Mutating a minibinder against a TnsA endonuclease domain

An arginine, perched on a strand beside a stretch of hydrophobic side chains, was the most distinctive residue of this site. The target was a TnsA endonuclease N-terminal domain-containing protein from Rhodobacterales, and the binder had 68 residues and two helices. All structures and effects on binding described here came from computation, not experiment.

Target: MKMDRKSHPVARNVQKRGQLKKAHYTSAGGAHLMQLESRLEASGAIAMGLDPRVRSLRSQPMTFDLATGRNYHSVDALQQAERLYGFRAVKYTPDFEVHLGNSKVLVEVKHRELITLNPKILSYPEILARYGYRLIIIDDLLLGENYVQNYGS

Starting binder: SPTVLERLEEAERKFGEVVGEIVFSLAEAMDRNRSLSREEVRKFRRELRESMREVMRDLREYEREQRQ

Here is the predicted structure of the unmutated complex.
């Protein structure tokens, strides 16, 4: 984990500039959804990073092998381990890790149309929960259906 | 009146505020082993959908301007 955890949320703006560069790079391929995703990610990071309740915020905080629950400091580190030890991971890197009080929450920001292109992501909150991680996917589909529990009336 | 870029940036700011409130509300509920109320979920879902649509619309207009 190479992000400076003692950094004030303001310092993460440099990483958000890199994400916006990726969005601009992909726009030539007709992928306005890719540019939308990157802008939505940056907007969420800015808002969360400016919130005084946030103790720390990291973008792209780690890469999971969802098959085992092991995480690596980066996708490159996981890929190196795959080659060295001869296995194939199911890789996932959340957009953010947010440290709130005594809790850490992983956050993924997605537009619904991008979820349609990769519907497997809807299973990731449950998978990560089994490994002790909290993942929140921000889109209107999940807020309507996946986060409501009936504790009785 | 605001430029297209200024409208896009404001739409992105509004979206970010909605994301922040949702993350904090959900994290708090999870800490208490509870869920959000149906009313709060409908409010967040509406706000999220509206803010995403505004970003998408303004982004498309901004991209159109860049091609001219």
């Amino acid at each position: 984990m190479k992000m400076d955890r003692k950094s004030h949320p303001v310092a993460r703006n440099v990483q958000k500039r890199g994400q916006l560069k990726k969005a601009h790079y992909t726009s030539a391929g007709g992928a306005h959804l890719m540019q939308l995703e990157s802008r939505l990610e940056a907007s969420g990071a800015i808002a969360m990073g400016l919130d005084p309740r946030v103790r720390s915020l990291r973008s792209q905080p780690m890469t999971f092998d969802l098959a085992t629950g092991r995480n690596y400091h980066s996708v490159d580190a996981l890929q190196q381990a795959e080659r060295l030890y001869g296995f194939r991971a199911v890789k996932y890197t959340p957009d953010f890790e947010v440290h709130l009080g005594n809790s850490k929450v992983l956050v993924e920001v997605k537009h619904r149309e991008l979820i349609t292109l990769n519907p497997k992501i809807l299973s990731y909150p449950e998978i990560l929960a089994r490994y002790g991680y909290r993942l929140i996917i921000i889109d209107d589909l999940l807020l309507g259906e996946n986060y409501v529990q009936n504790y009785g009336s | 009146s605001p430029t297209v870029l200024e409208r896009l940036e404001e739409a992105e700011r509004k979206f970010g505020e909605v994301v922040g409130e949702i993350v904090f509300s959900l994290a708090e509920a999870m800490d208490r082993n509870r869920s959000l109320s149906r009313e709060e979920v409908r409010k967040f879902r509406r706000e999220l959908r509206e803010s995403m649509r505004e970003v998408m619309r303004d982004l498309r207009e901004y991209e159109r301007e860049q091609r001219q």

That arginine, the target's R134, formed a salt bridge with binder D31. Each candidate was built on the best design so far and compared with it. Below, mutated residues are the binder's, and the residues they touched are the target's.

1. The first candidate changed E to M at position 21, L to W at 36 and R to I at 60. E21 had grazed R53, R60 had grazed H32, and the loop residue L36 had no lasting partner. The modelled interaction got much weaker. No reliable pose emerged, and such faint original contacts did not explain why.

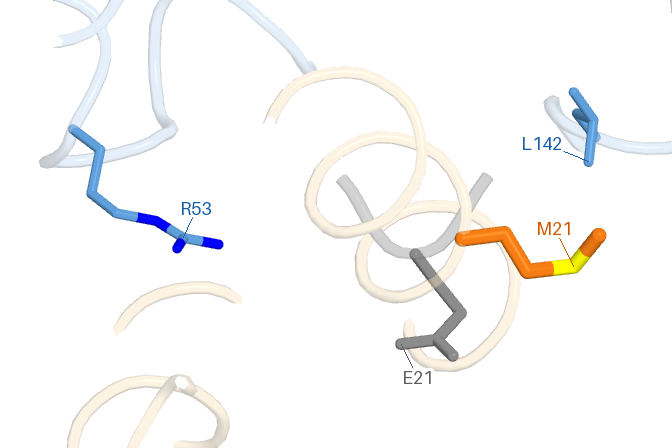
E to M at position 21 near target R53 and L142, with the old side chain gray, the new one orange and target residues blue. The close-ups each come from a single predicted structure, whose polar contacts are dashed; the text follows the consensus of the predictions, so the two can differ.

2. Next came M to Q at position 30, which had rested on R134 and I136, and R to K at 45, which had brushed D140, L143 and G144. Predicted binding was essentially unchanged, and neither was kept. Q30 hydrogen-bonded to R134 and K45 lay against L143, but binder D31 lost its salt bridge, so gains and losses may have cancelled.

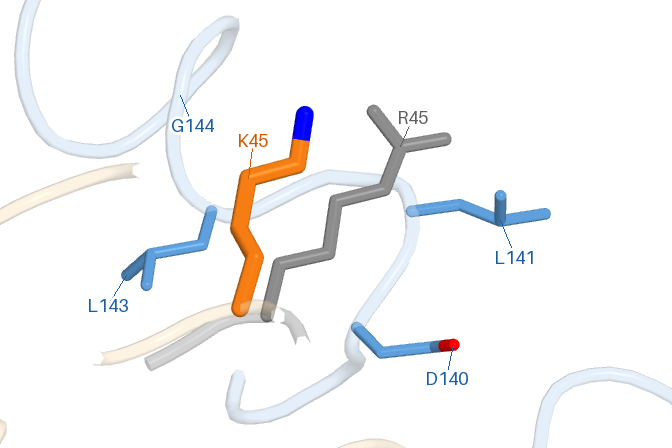
R to K at position 45, with target D140, L141, L143 and G144.

3. This candidate combined D to N at position 31, M to F at 52 and E to H at 63. D31 had bonded to S103 and R134, M52 had touched D139, and E63 had skimmed H32 and Q35. It underperformed in silico, with no dependable pose. The lost charge at 31 or the rigid ring at 52 may have contributed.

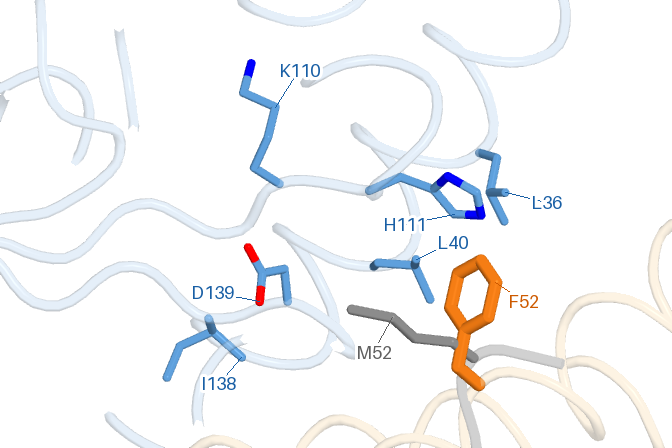
M to F at position 52, with target residues including L40, I138 and D139.

4. The mutations were E to K at position 12, R to Y at 45 and E to D at 63. E12 had formed a salt bridge with R39, while the other two made glancing contacts. The set was predicted to destabilize the complex severely. The pose was uncertain, but a lysine facing R39 plausibly turned attraction into repulsion.

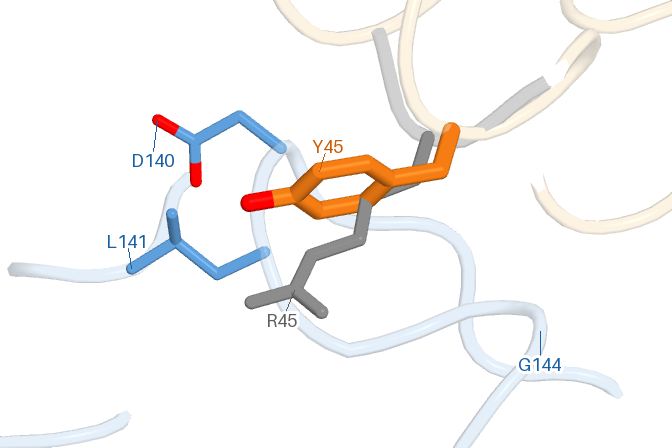
R to Y at position 45, with target D140, L141 and G144.

5. In the first helix, F to Y at position 15 accompanied I to L at 22. F15 had nestled against L40 and V109, and I22 against I138 and L143. The modelled interaction weakened sharply, leaving no trustworthy pose. These hydrophobic surfaces may have had little tolerance for an added hydroxyl or different branching.

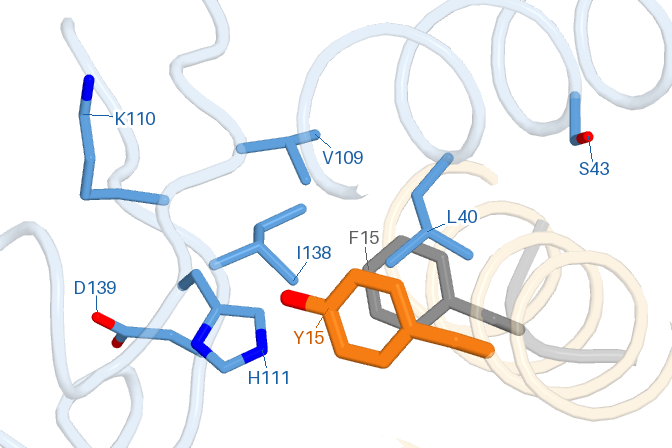
F to Y at position 15, with target residues including L40, V109 and I138.

6. In the second helix, R to F at position 45 was paired with L to K at 59, where leucine had leaned on L36 and R39. The candidate badly underperformed in silico and could not be placed reliably. A positive charge beside R39 was a plausible cause.

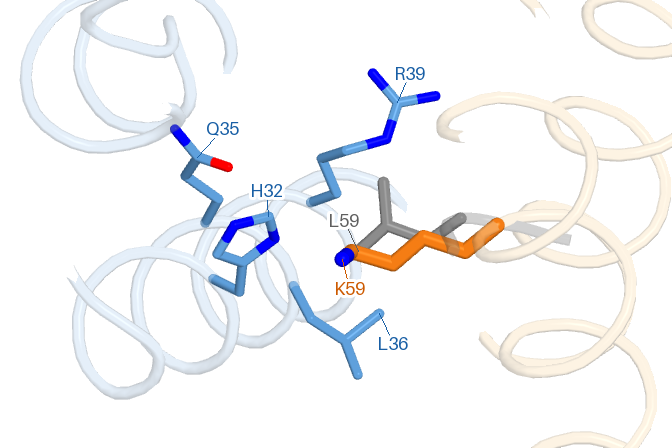
L to K at position 59, with target H32, Q35, L36 and R39.

7. L to M at position 8 came with R to H at 34. The old residues had only brushed R39 and Y151, respectively. Predicted binding fell steeply. No clear pose formed, and the contacts offered no explanation.

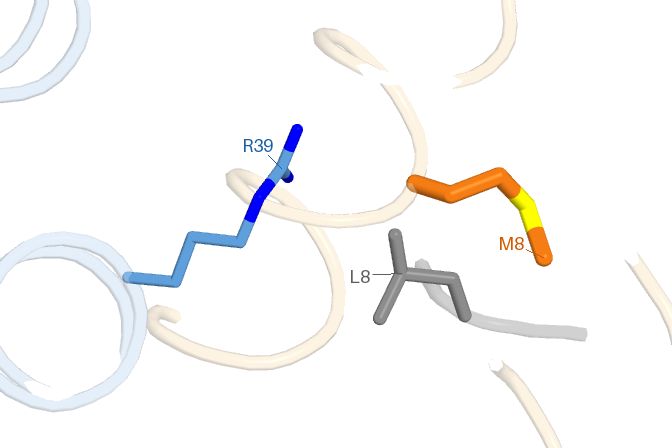
L to M at position 8, overlaid on the earlier pose near target R39.

8. A to M at position 27 joined R to S at 34. A27 had lightly touched L100, V105, R134 and I136. The pair was predicted to be strongly destabilizing. Although the pose was unresolved, methionine may have been too large among so many neighbors.

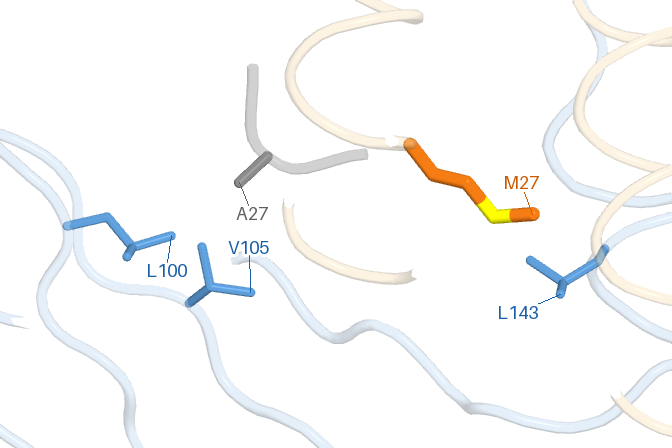
A to M at position 27, overlaid on the earlier pose with target L100, V105 and L143.

9. This candidate changed L to W at position 26 and M to G at 30. L26 had contacted I136 and Y147, and M30 had contacted R134 and I136. The modelled interaction got much stronger, making this the best design so far. W26 spread across V105, R134, L135 and I136, and both it and binder A27 made backbone hydrogen bonds with R134. G30 hardly reached the target. The broad ring probably covered the strands better while glycine made room, though neither was tested alone.

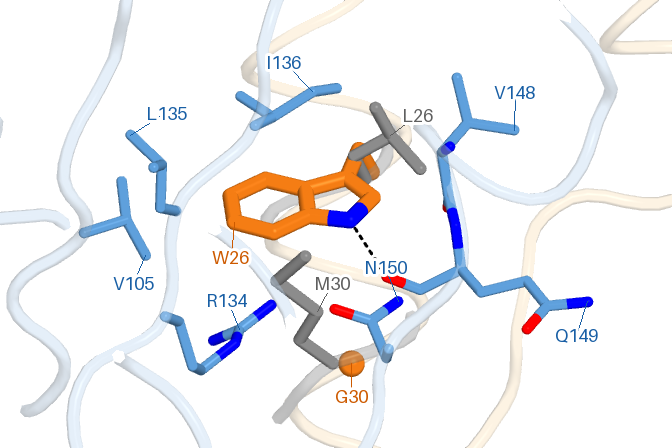
L to W at position 26 and M to G at 30, with target residues including V105, R134, L135 and I136.

10. E to L at position 28 was tried with S to R at 35. E28 had no lasting partner, and the loop residue S35 had grazed Q149. The candidate fell far short in silico. It had no convincing pose, and the contacts suggested no cause.

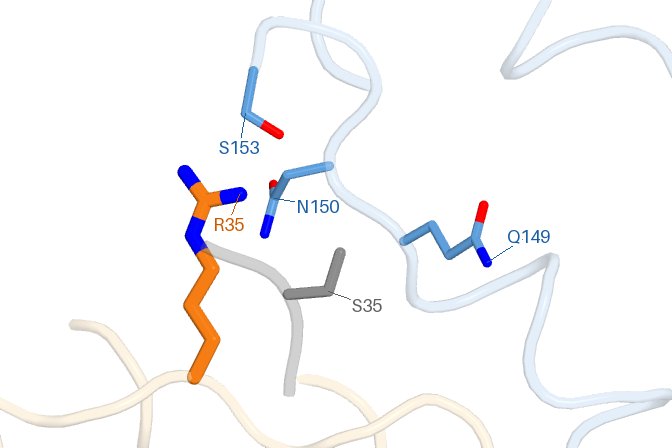
S to R at position 35, overlaid on the earlier pose with target Q149, N150 and S153.

11. The mutations were G to S at position 20, E to L at 28 and R to A at 53. Only G20 had touched the target, faintly, at M48. Predicted binding was much weaker, with no settled pose. The leucine at 28, shared with candidate 10, was a suspect but was never isolated.

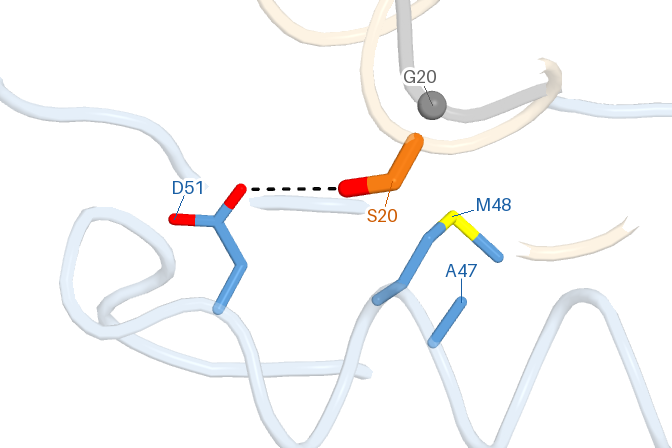
G to S at position 20, with target A47, M48 and D51.

12. This candidate carried A to G at position 27, D to E at 31 and S to R at 35. A27 and D31 had both bonded to R134, D31 also to S103, and S35 had skimmed Q149. The modelled complex was greatly destabilized and its pose unclear. The longer acid may have fitted poorly, or the arginine shared with candidate 10 may have interfered.

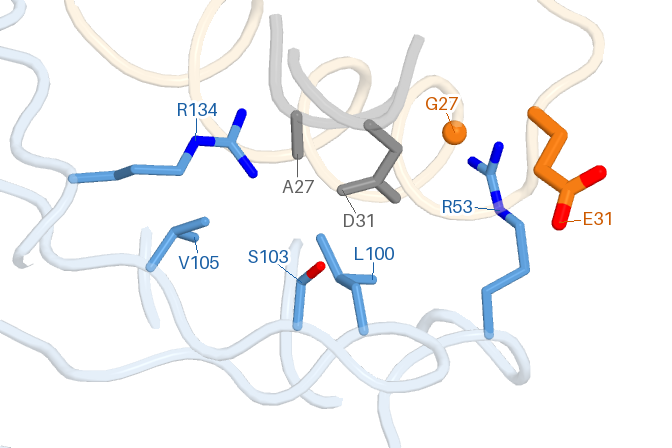
D to E at position 31 and A to G at 27, overlaid on the earlier pose with target residues including S103 and R134.

13. G to S at position 20 returned, now with F to V at 24. G20 had grazed M48, while F24 had covered M48, D51, R53, V54 and L100. The candidate outperformed in silico and became the best design so far. S20 settled against A47 and M48 and hydrogen-bonded to D51. V24 touched only R53, which gained a salt bridge with binder E21. Polar pairing apparently suited this charged loop better than a bulky ring, and serine alone seemed unlikely to explain candidate 11.

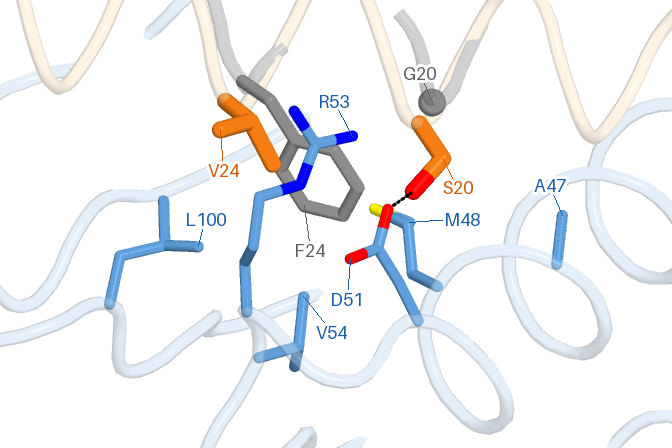
F to V at position 24 and G to S at 20, with target residues including M48, D51 and R53.

14. A to G at position 27 was combined with R to E at 34 and M to D at 56. A27 and R34 had made backbone hydrogen bonds with R134 and N150, respectively, and M56 had rested on L36. The set was predicted to stabilize the complex and was carried forward. G27 kept its bond, E34 had no steady partner, and D56 hydrogen-bonded to H32 while still touching L36. Binder W26 lost a bond to N150, but binder V19, V23 and V55 gained hydrophobic contacts. The helices may have seated more snugly, though no single mutation could be credited.

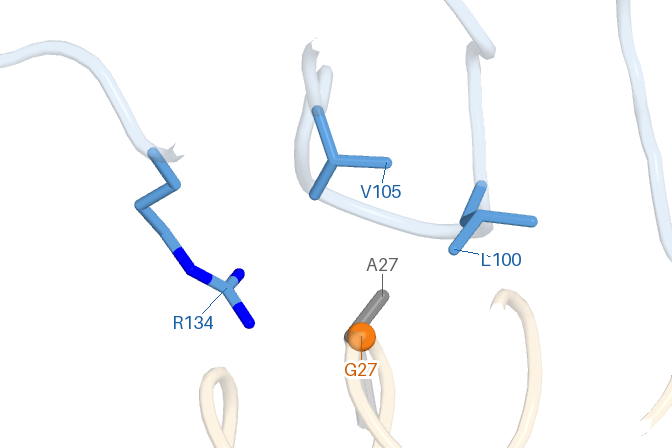
A to G at position 27, with target L100, V105 and R134.

15. The changes were L to A at position 36, M to L at 52 and L to I at 59. Binder L36 had brushed Y147 and V148, M52 had lain on L40, D139 and D140, and L59 on the target helix from H32 to R39. The modelled interaction got far weaker, without a credible pose. Side-chain shape may have mattered, since all three stayed nonpolar.

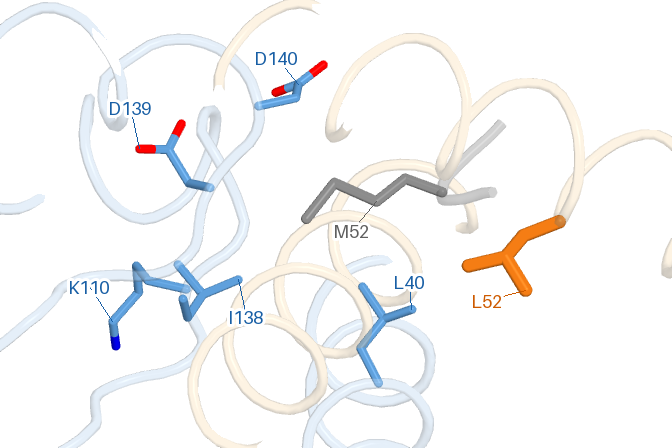
M to L at position 52, overlaid on the earlier pose with target residues including L40, D139 and D140.

16. E to D at position 12 came with L to A at 36 and L to H at 48. E12 had bridged R5 and R39, binder L36 had brushed Y147 and V148, and L48 had pressed against I138. The candidate underperformed heavily in silico, and its pose was indeterminate. Shorter reach at 12, polarity at 48 or the alanine shared with candidate 15 could each have been responsible.

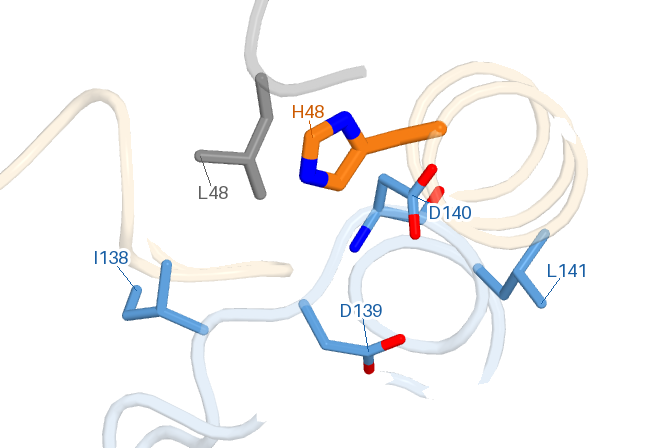
L to H at position 48, overlaid on the earlier pose with target I138, D139, D140 and L141.

Candidate 14 was the best overall, combining the mutations of candidates 9, 13 and 14. Its interface was modelled with confidence, and its predicted binding far exceeded that of the start.

Final binder: SPTVLERLEEAERKFGEVVSEIVVSWGEAGDRNESLSREEVRKFRRELRESMREVDRDLREYEREQRQ

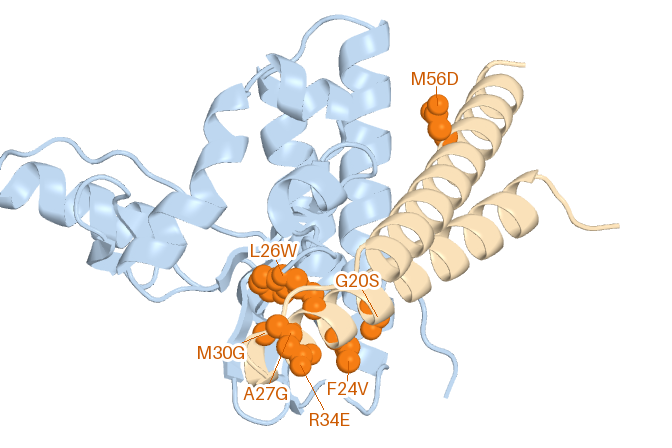
The final complex, with the target pale blue, the binder pale orange and side chains differing from the start as orange spheres.

The predictions favored a hydrophobic core, with binder F15, V19, I22, V23, L48, M52, V55 and L59 covering target L36, L40, M48, V107, V109 and I138. Beside target R134, they favored a large aromatic at binder position 26, with glycines at 27 and 30. Around the rim, they favored matched polar partners: binder E12 for target R5 and R39, S20 for D51, E21 for R53, D31 for S103 and R134, and D56 and E63 for H32. They leaned against positive charge facing target R39, bulk at binder positions 24 and 27, and reshaped or more polar core side chains. Because mutations always came in groups, each of these preferences remained an inference.